# Reading a nanobody's interface with RimI

The starting design is a 116-residue nanobody modelled against ribosomal protein S18 acetylase RimI from Haladaptatus. All structures and binding outcomes here are computed predictions, not assay results.

Target sequence: MGDIEIRPACVSDVPDIRRVARRSWFDSYADFLSTTVIEAELSTWYTPDAVETAVTDPTRPYFVAVDGDIVVGYSKGVADTPVADLSTLYVSPDCQHGGVGTRLLEIVSDELESRGATTLELTVFAENDGAIGFYEARGFERVGEQISELEAGSAPEYVYRTELDP

Starting nanobody: QVQLQESGGGLVQAGGSLRLSCAASGNRFRSYGMGWYRQAPGKEREFVAGIDGGGTNYADSVKGRFTISRDNAKNTVYLQMNSLKPEDTAVYYCAAFRLQSLSTYWGQGTQVTVSS

Folding the sequences together gives this model.
């Protein structure tokens, strides 16, 4: 558990966030999404400008986990009341420290709660067993289902919520 | 889940303008990023413009001519298209997305035809 620091993201983190996103997406999704789909989504939503805009957006609390000088994870919320979102949480598969995902979840949840949210919502692909296990172990409950229409076809998703403690 | 309905398509001469609208229904519109894509016959669907929070992003082929905007009070996203070219002829789709799940939700599309 060495010297992992969790802190607000800044513009200088943008290249590292993009690198972690790419590594994490291929690790998490390659078993059920094509490489072409993963590349298309990264190319659309993780451009340098898109990430910089999100990092500087006051309605998107954005945090990084840093090991020495290296970003190893990030999380982003969408502030809203009474229900806020966890829009992004990724830890690099190269990170050897346990508990980083939990710490990233806690800091963004605490920030969203401090802004008045009482409930945190997220969605995950139904085939993403790792993410499902992670969130269920941390008190999220499945409250719905929906269908994502990807370029290669439809993919089912689960909607999860948890209550935020003051 | 969010449901999307586009409007504002039609026939316009080159150099003209159109404004597309996309009405979103369902809860929590502000939590989605919104975008426009287009698909010409025989071509792959391509990204046109996106807006998430206060940030916007455009395909190179439309920069300076198209403007995306949103009105959270009306649950609506807009695409203002100026200086239209025949190459802009396509079906334009509204999209809503949440990046954590890689999900993109699509409208039914609206036809834009730019005549020379």
């Amino acid at each position: 558990m060495g010297d992992i620091e969790i802190r607000p993201a800044c513009v200088s983190d943008v290249p590292d966030i993009r690198r972690v996103a790419r590594r994490s997406w291929f690790d998490s999704y390659a078993d059920f999404l094509s490489t072409t789909v993963i590349e298309a989504e990264l190319s659309t939503w993780y451009t340098p400008d898109a990430v910089e805009t999100a990092v500087t957006d006051p309605t998107r609390p954005y945090f990084v986990a840093v090991d020495g000088d290296i970003v190893v994870g990030y999380s982003k919320g969408v502030a809203d009341t009474p229900v806020a979102d966890l829009s992004t949480l990724y830890v690099s598969p190269d990170c050897q420290h346990g508990g980083v995902g939990t710490r990233l979840l806690e800091i963004v949840s605490d920030e969203l709660e401090s802004r008045g949210a009482t409930t945190l919502e997220l969605t995950v692909f139904a085939e993403n067993d790792g993410a499902i296990g992670f969130y269920e172990a941390r008190g999220f409950e499945r409250v719905g289902e929906q269908i994502s229409e990807l370029e290669a076809g439809s993919a089912p998703e689960y909607v999860y919520r948890t209550e935020l403690d003051p | 889940q969010v449901q999307l309905q586009e409007s504002g398509g039609g026939l316009v001469q080159a150099g003209g303008s159109l404004r597309l609208s996309c009405a979103a229904s369902g809860n929590r519109f502000r939590s989605y990023g919104m975008g426009w894509y287009r698909q010409a016959p025989g071509k792959e669907r391509e990204f046109v413009a996106g807006i998430d929070g206060g940030g916007t992003n455009y395909a190179d082929s439309v920069k300076g001519r198209f403007t995306i905007s949103r009105d959270n009070a009306k649950n609506t996203v807009y695409l203002q298209m100026n200086s239209l070219k025949p190459e802009d002829t396509a079906v334009y789709y509204c999209a809503a997305f949440r990046l954590q799940s890689l999900s993109t939700y699509w409208g039914q599309g609206t036809q834009v035809t730019v005549s020379s």

Numbering runs sequentially along each chain, without an antibody scheme. The binder's CDR3 loop supplies much of the interface: F97 and L99 rest on target W45, L102 lies against target W25 and Y29, and R98 pairs with target D85 and E121. In CDR1, R28 reaches the same two acids, while D52 in CDR2 pairs with target R60. Each variant alters the parent sequence, meaning the best binder so far.

## 1. G53Y

Problem: Does G53Y damage binding to the target?

Solution: It does; predicted binding suffers, and G53 stays. This CDR2 glycine only grazes target D57 and R60, and with tyrosine the binder cannot be placed reliably. The loop may lack room for a ring or need glycine's flexibility.

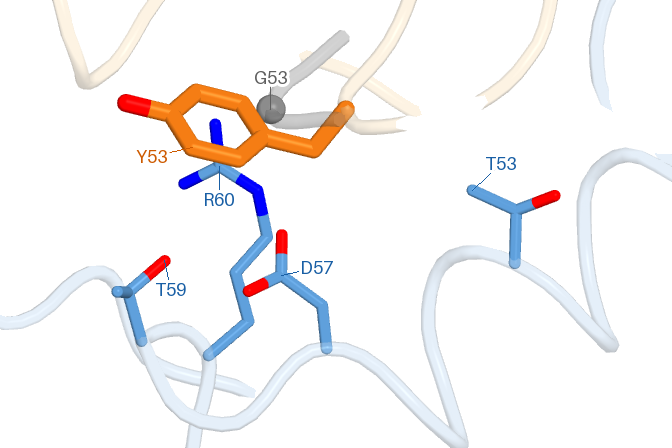
G53Y near target T53, D57, T59 and R60, with the old residue gray, the new side chain orange and target residues blue. Throughout, dashed lines are the polar contacts of just the one model drawn; the text goes by what most predictions agree on, which may be fewer bonds.

## 2. S31R

Problem: Is S31R expected to enhance or reduce affinity?

Solution: It is expected to reduce it sharply, so S31 stays. This CDR1 serine hydrogen-bonds to target D85, whereas the variant has no dependable pose. Although arginine's charge suits an acidic patch, its bulk probably does not fit.

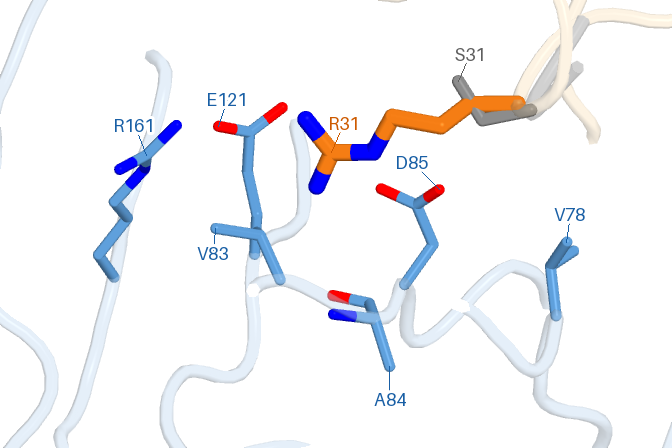
S31R laid onto the parent's pose, near target V78, D85, E121 and R161.

## 3. G33A

Problem: How would binding shift if the binder took on G33A?

Solution: It would probably strengthen, and G33A enters the parent sequence. Glycine at this CDR1 position makes no consistent contact, while alanine rests against target W45. Its methyl group plausibly fills a small gap beside the indole ring.

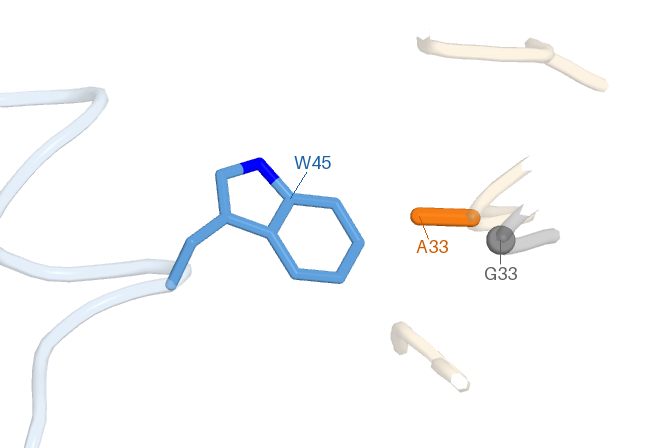
G33A beside target W45.

## 4. G55L

Problem: Does G55L harm binding?

Solution: It does; modelled binding weakens, and G55 stays. The CDR2 glycine skims target T53, and leucine packs against both A50 and T53. However, binder D52 loses a salt bridge to target K76, and binder N57 loses a hydrogen bond to the backbone of target T44. These losses may outweigh the contacts gained here and elsewhere.

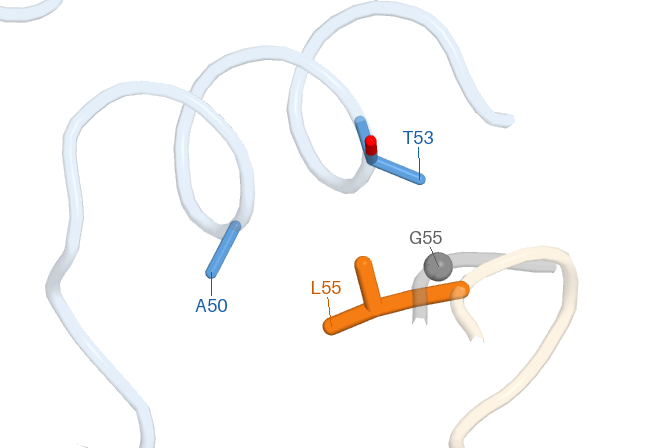
G55L beside target A50 and T53.

## 5. G54S

Problem: Is G54S expected to raise or lower affinity?

Solution: Neither is expected, and the parent sequence stands. Like glycine, serine only brushes target T53 and D57, so its hydroxyl apparently finds no useful partner.

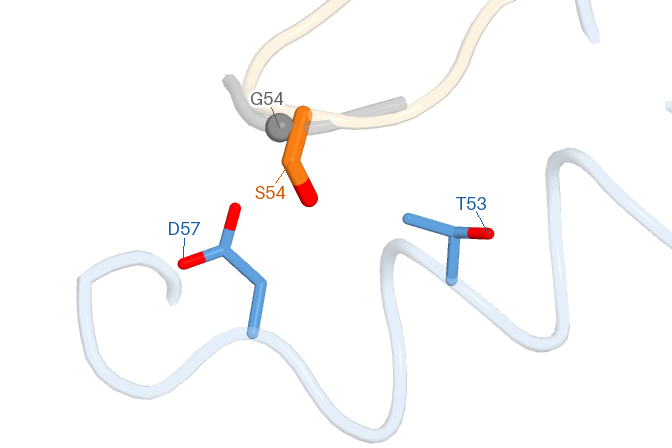
G54S beside target T53 and D57.

## 6. I51V

Problem: How would binding respond to I51V?

Solution: It would probably not shift, so I51 stays. Both residues make only glancing contact with target W45, suggesting that isoleucine's extra carbon contributes little.

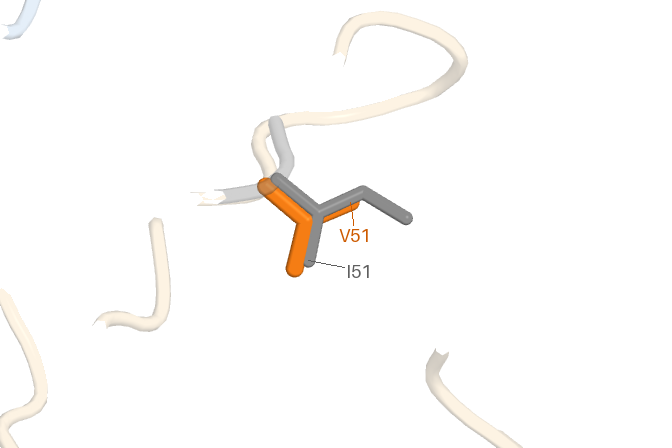
Close-up of I51V, with no target residue near enough to draw.

## 7. L99F

Problem: Does L99F damage binding?

Solution: It doesn't; predicted binding improves, and L99F joins G33A in the parent sequence. Leucine contacts target W45, while phenylalanine reaches W25, W45 and Y46, and its backbone hydrogen-bonds to target Y90. The broad ring likely fills this aromatic cluster better, offsetting lost polar contacts such as the salt bridge from binder R98 to target D85.

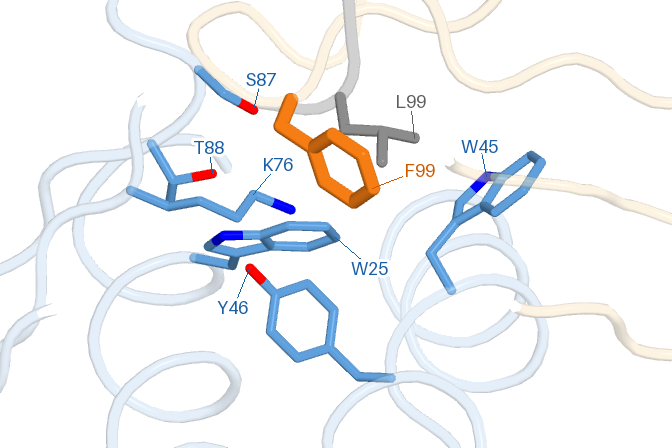
L99F among target W25, W45, Y46, K76, S87 and T88.

## 8. I51R

Problem: Is I51R expected to be affinity-enhancing or affinity-reducing?

Solution: It is expected to be neither, and is not kept. Arginine, like isoleucine, scarcely meets target W45. With valine also neutral, this side chain seems to matter little to the interface.

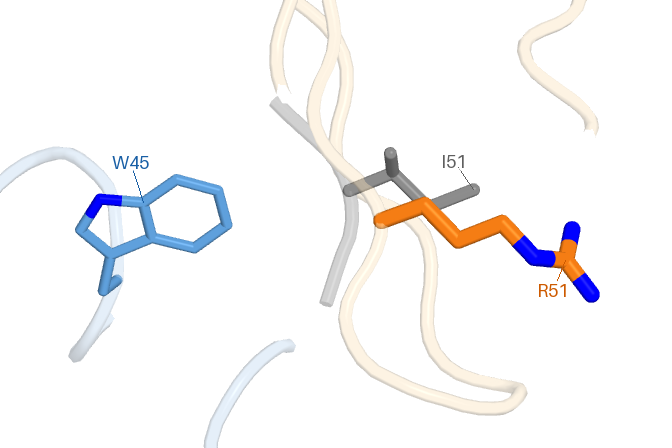
I51R near target W45.

## 9. S101P

Problem: How would binding shift with S101P?

Solution: It would probably strengthen, and S101P is carried forward. Serine hydrogen-bonds to target T123 and E157 and lies against V124 and F125. Proline gives up those bonds but packs against target Y29, T123, V124 and F125, and binder R98 regains its salt bridge to target D85. The nonpolar ring may suit this surface while stiffening CDR3 in a useful shape.

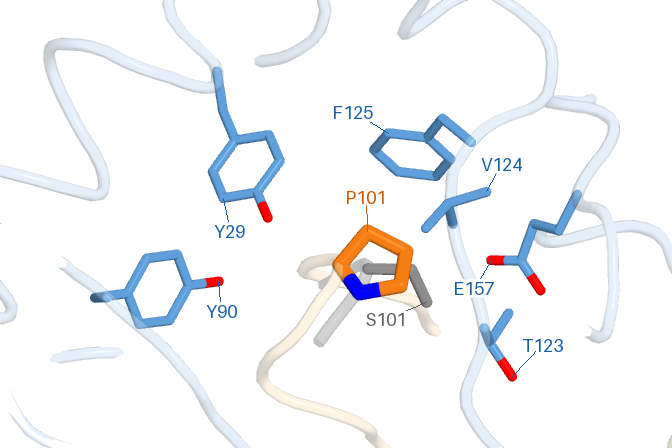
S101P among target Y29, Y90, T123, V124, F125 and E157.

## 10. G55A

Problem: Does G55A impair binding?

Solution: It doesn't; predicted binding holds steady, and G55 stays. Alanine turns glycine's faint contact with target T53 into packing against A50 and T53, but covering this patch apparently earns little.

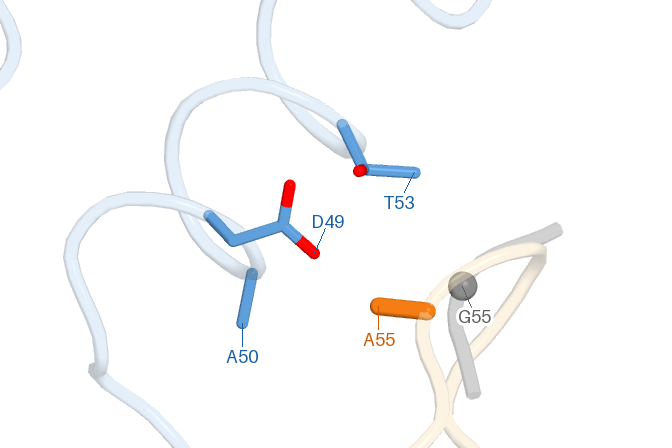
G55A near target D49, A50 and T53.

## 11. G50D

Problem: Is G50D expected to increase or decrease affinity?

Solution: A large decrease is expected, so G50 stays. Glycine sits just within reach of target W45, and with aspartate no trustworthy pose emerges. A carboxylate here may be both crowded and cut off from water beside the tryptophan.

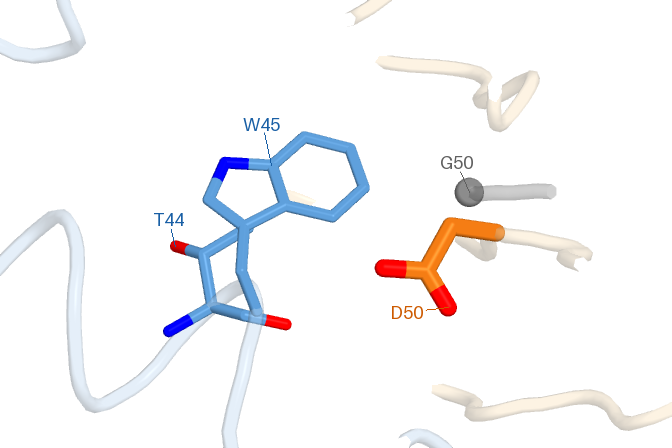
G50D near target T44 and W45.

## 12. G55R

Problem: How would binding change if the binder carried G55R?

Solution: It would probably not change, and the parent sequence stands. Where glycine grazes target T53, arginine lies along A50 and T53 and hydrogen-bonds to target T47. Since this long side chain is tolerated, size alone is unlikely to explain the setback with leucine.

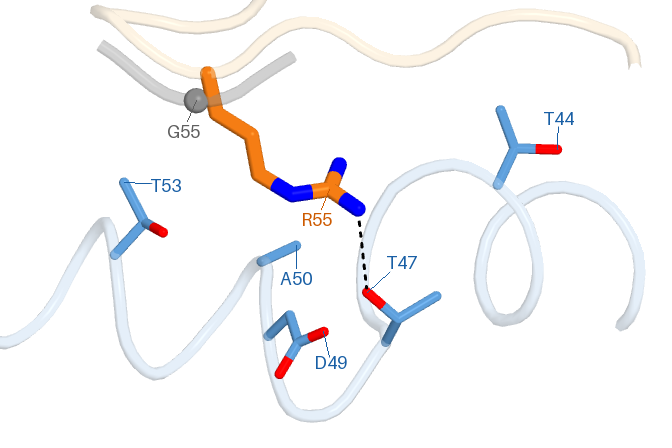
G55R near target T44, T47, D49, A50 and T53.

## 13. F97S

Problem: Does F97S damage binding to the target?

Solution: It does; predicted binding suffers badly, and F97 stays. Phenylalanine presses against target E41 and W45, whereas serine holds no lasting contact. The pose shifts, and binder Q1 loses its hold on target I147. The ring probably acts as an anchor that new contacts elsewhere cannot replace.

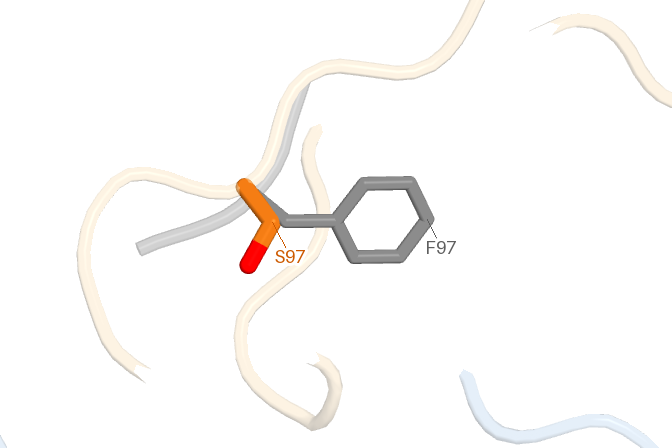
F97S with the parent laid onto the variant's pose, and no target residue near enough to draw.

## 14. L102I

Problem: Is L102I expected to enhance or reduce affinity?

Solution: It is expected to do neither, so L102 stays. Both isomers nestle against target W25, Y29 and L33. Isoleucine adds a backbone hydrogen bond to Y29, but gains and losses across the interface appear to cancel.

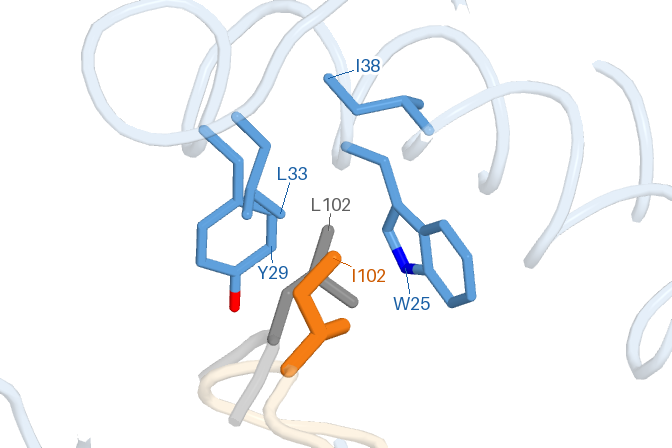
L102I among target W25, Y29, L33 and I38.

## 15. S103G

Problem: How would S103G shift binding?

Solution: Binding would likely weaken, so S103 stays. Serine hydrogen-bonds to target E157, while glycine merely brushes target L150. Losing the hydroxyl removes that bond and may also loosen CDR3.

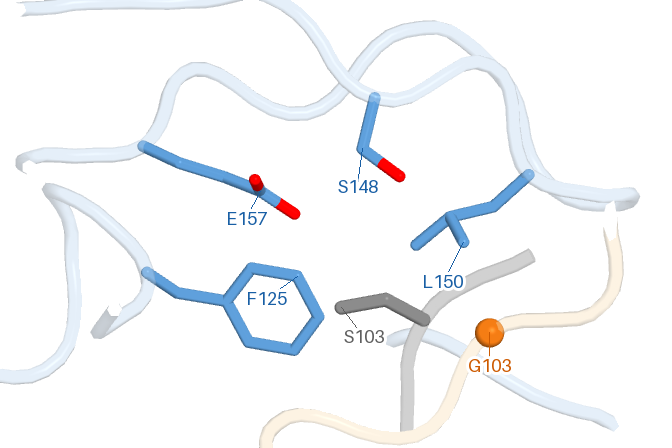
S103G near target F125, S148, L150 and E157.

## What RimI wants from a binder

The best design overall carries G33A/L99F/S101P. Its predicted binding is far better than the starting design's, and its interface is modelled with confidence.

Final sequence: QVQLQESGGGLVQAGGSLRLSCAASGNRFRSYAMGWYRQAPGKEREFVAGIDGGGTNYADSVKGRFTISRDNAKNTVYLQMNSLKPEDTAVYYCAAFRFQPLSTYWGQGTQVTVSS

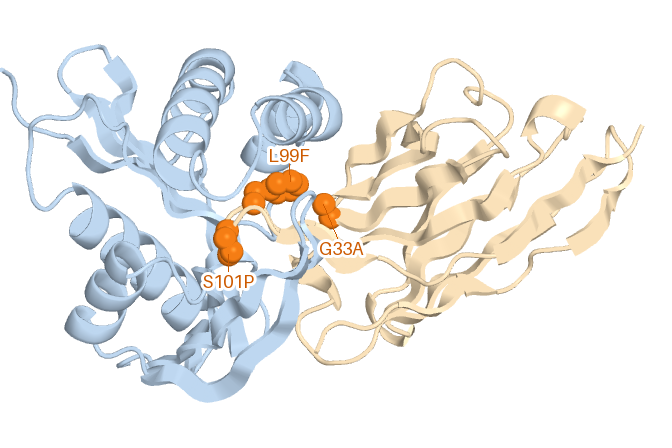
The whole final complex, with the target pale blue, the binder pale orange and the G33A/L99F/S101P side chains as orange spheres.

The predictions favor close nonpolar packing against the target's aromatic residues. Around target W45, that means rings at binder positions 97 and 99 and a small methyl group at 33. Near target Y29, it means proline at binder position 101 and either leucine or isoleucine at 102. Polar contacts border this core: the hydroxyl of binder S103 appears worth keeping for target E157, and binder R28 and R98 complement target D85, although no variant tests those arginines.

The predictions also favor keeping serine at binder position 31 and glycine at 50 and 53, where the larger replacements tried leave the pose uncertain. Substitutions at binder positions 51, 54 and 55 bring no predicted gain, even when they add contacts, and leucine at 55 is best avoided, as is removing the ring at 97.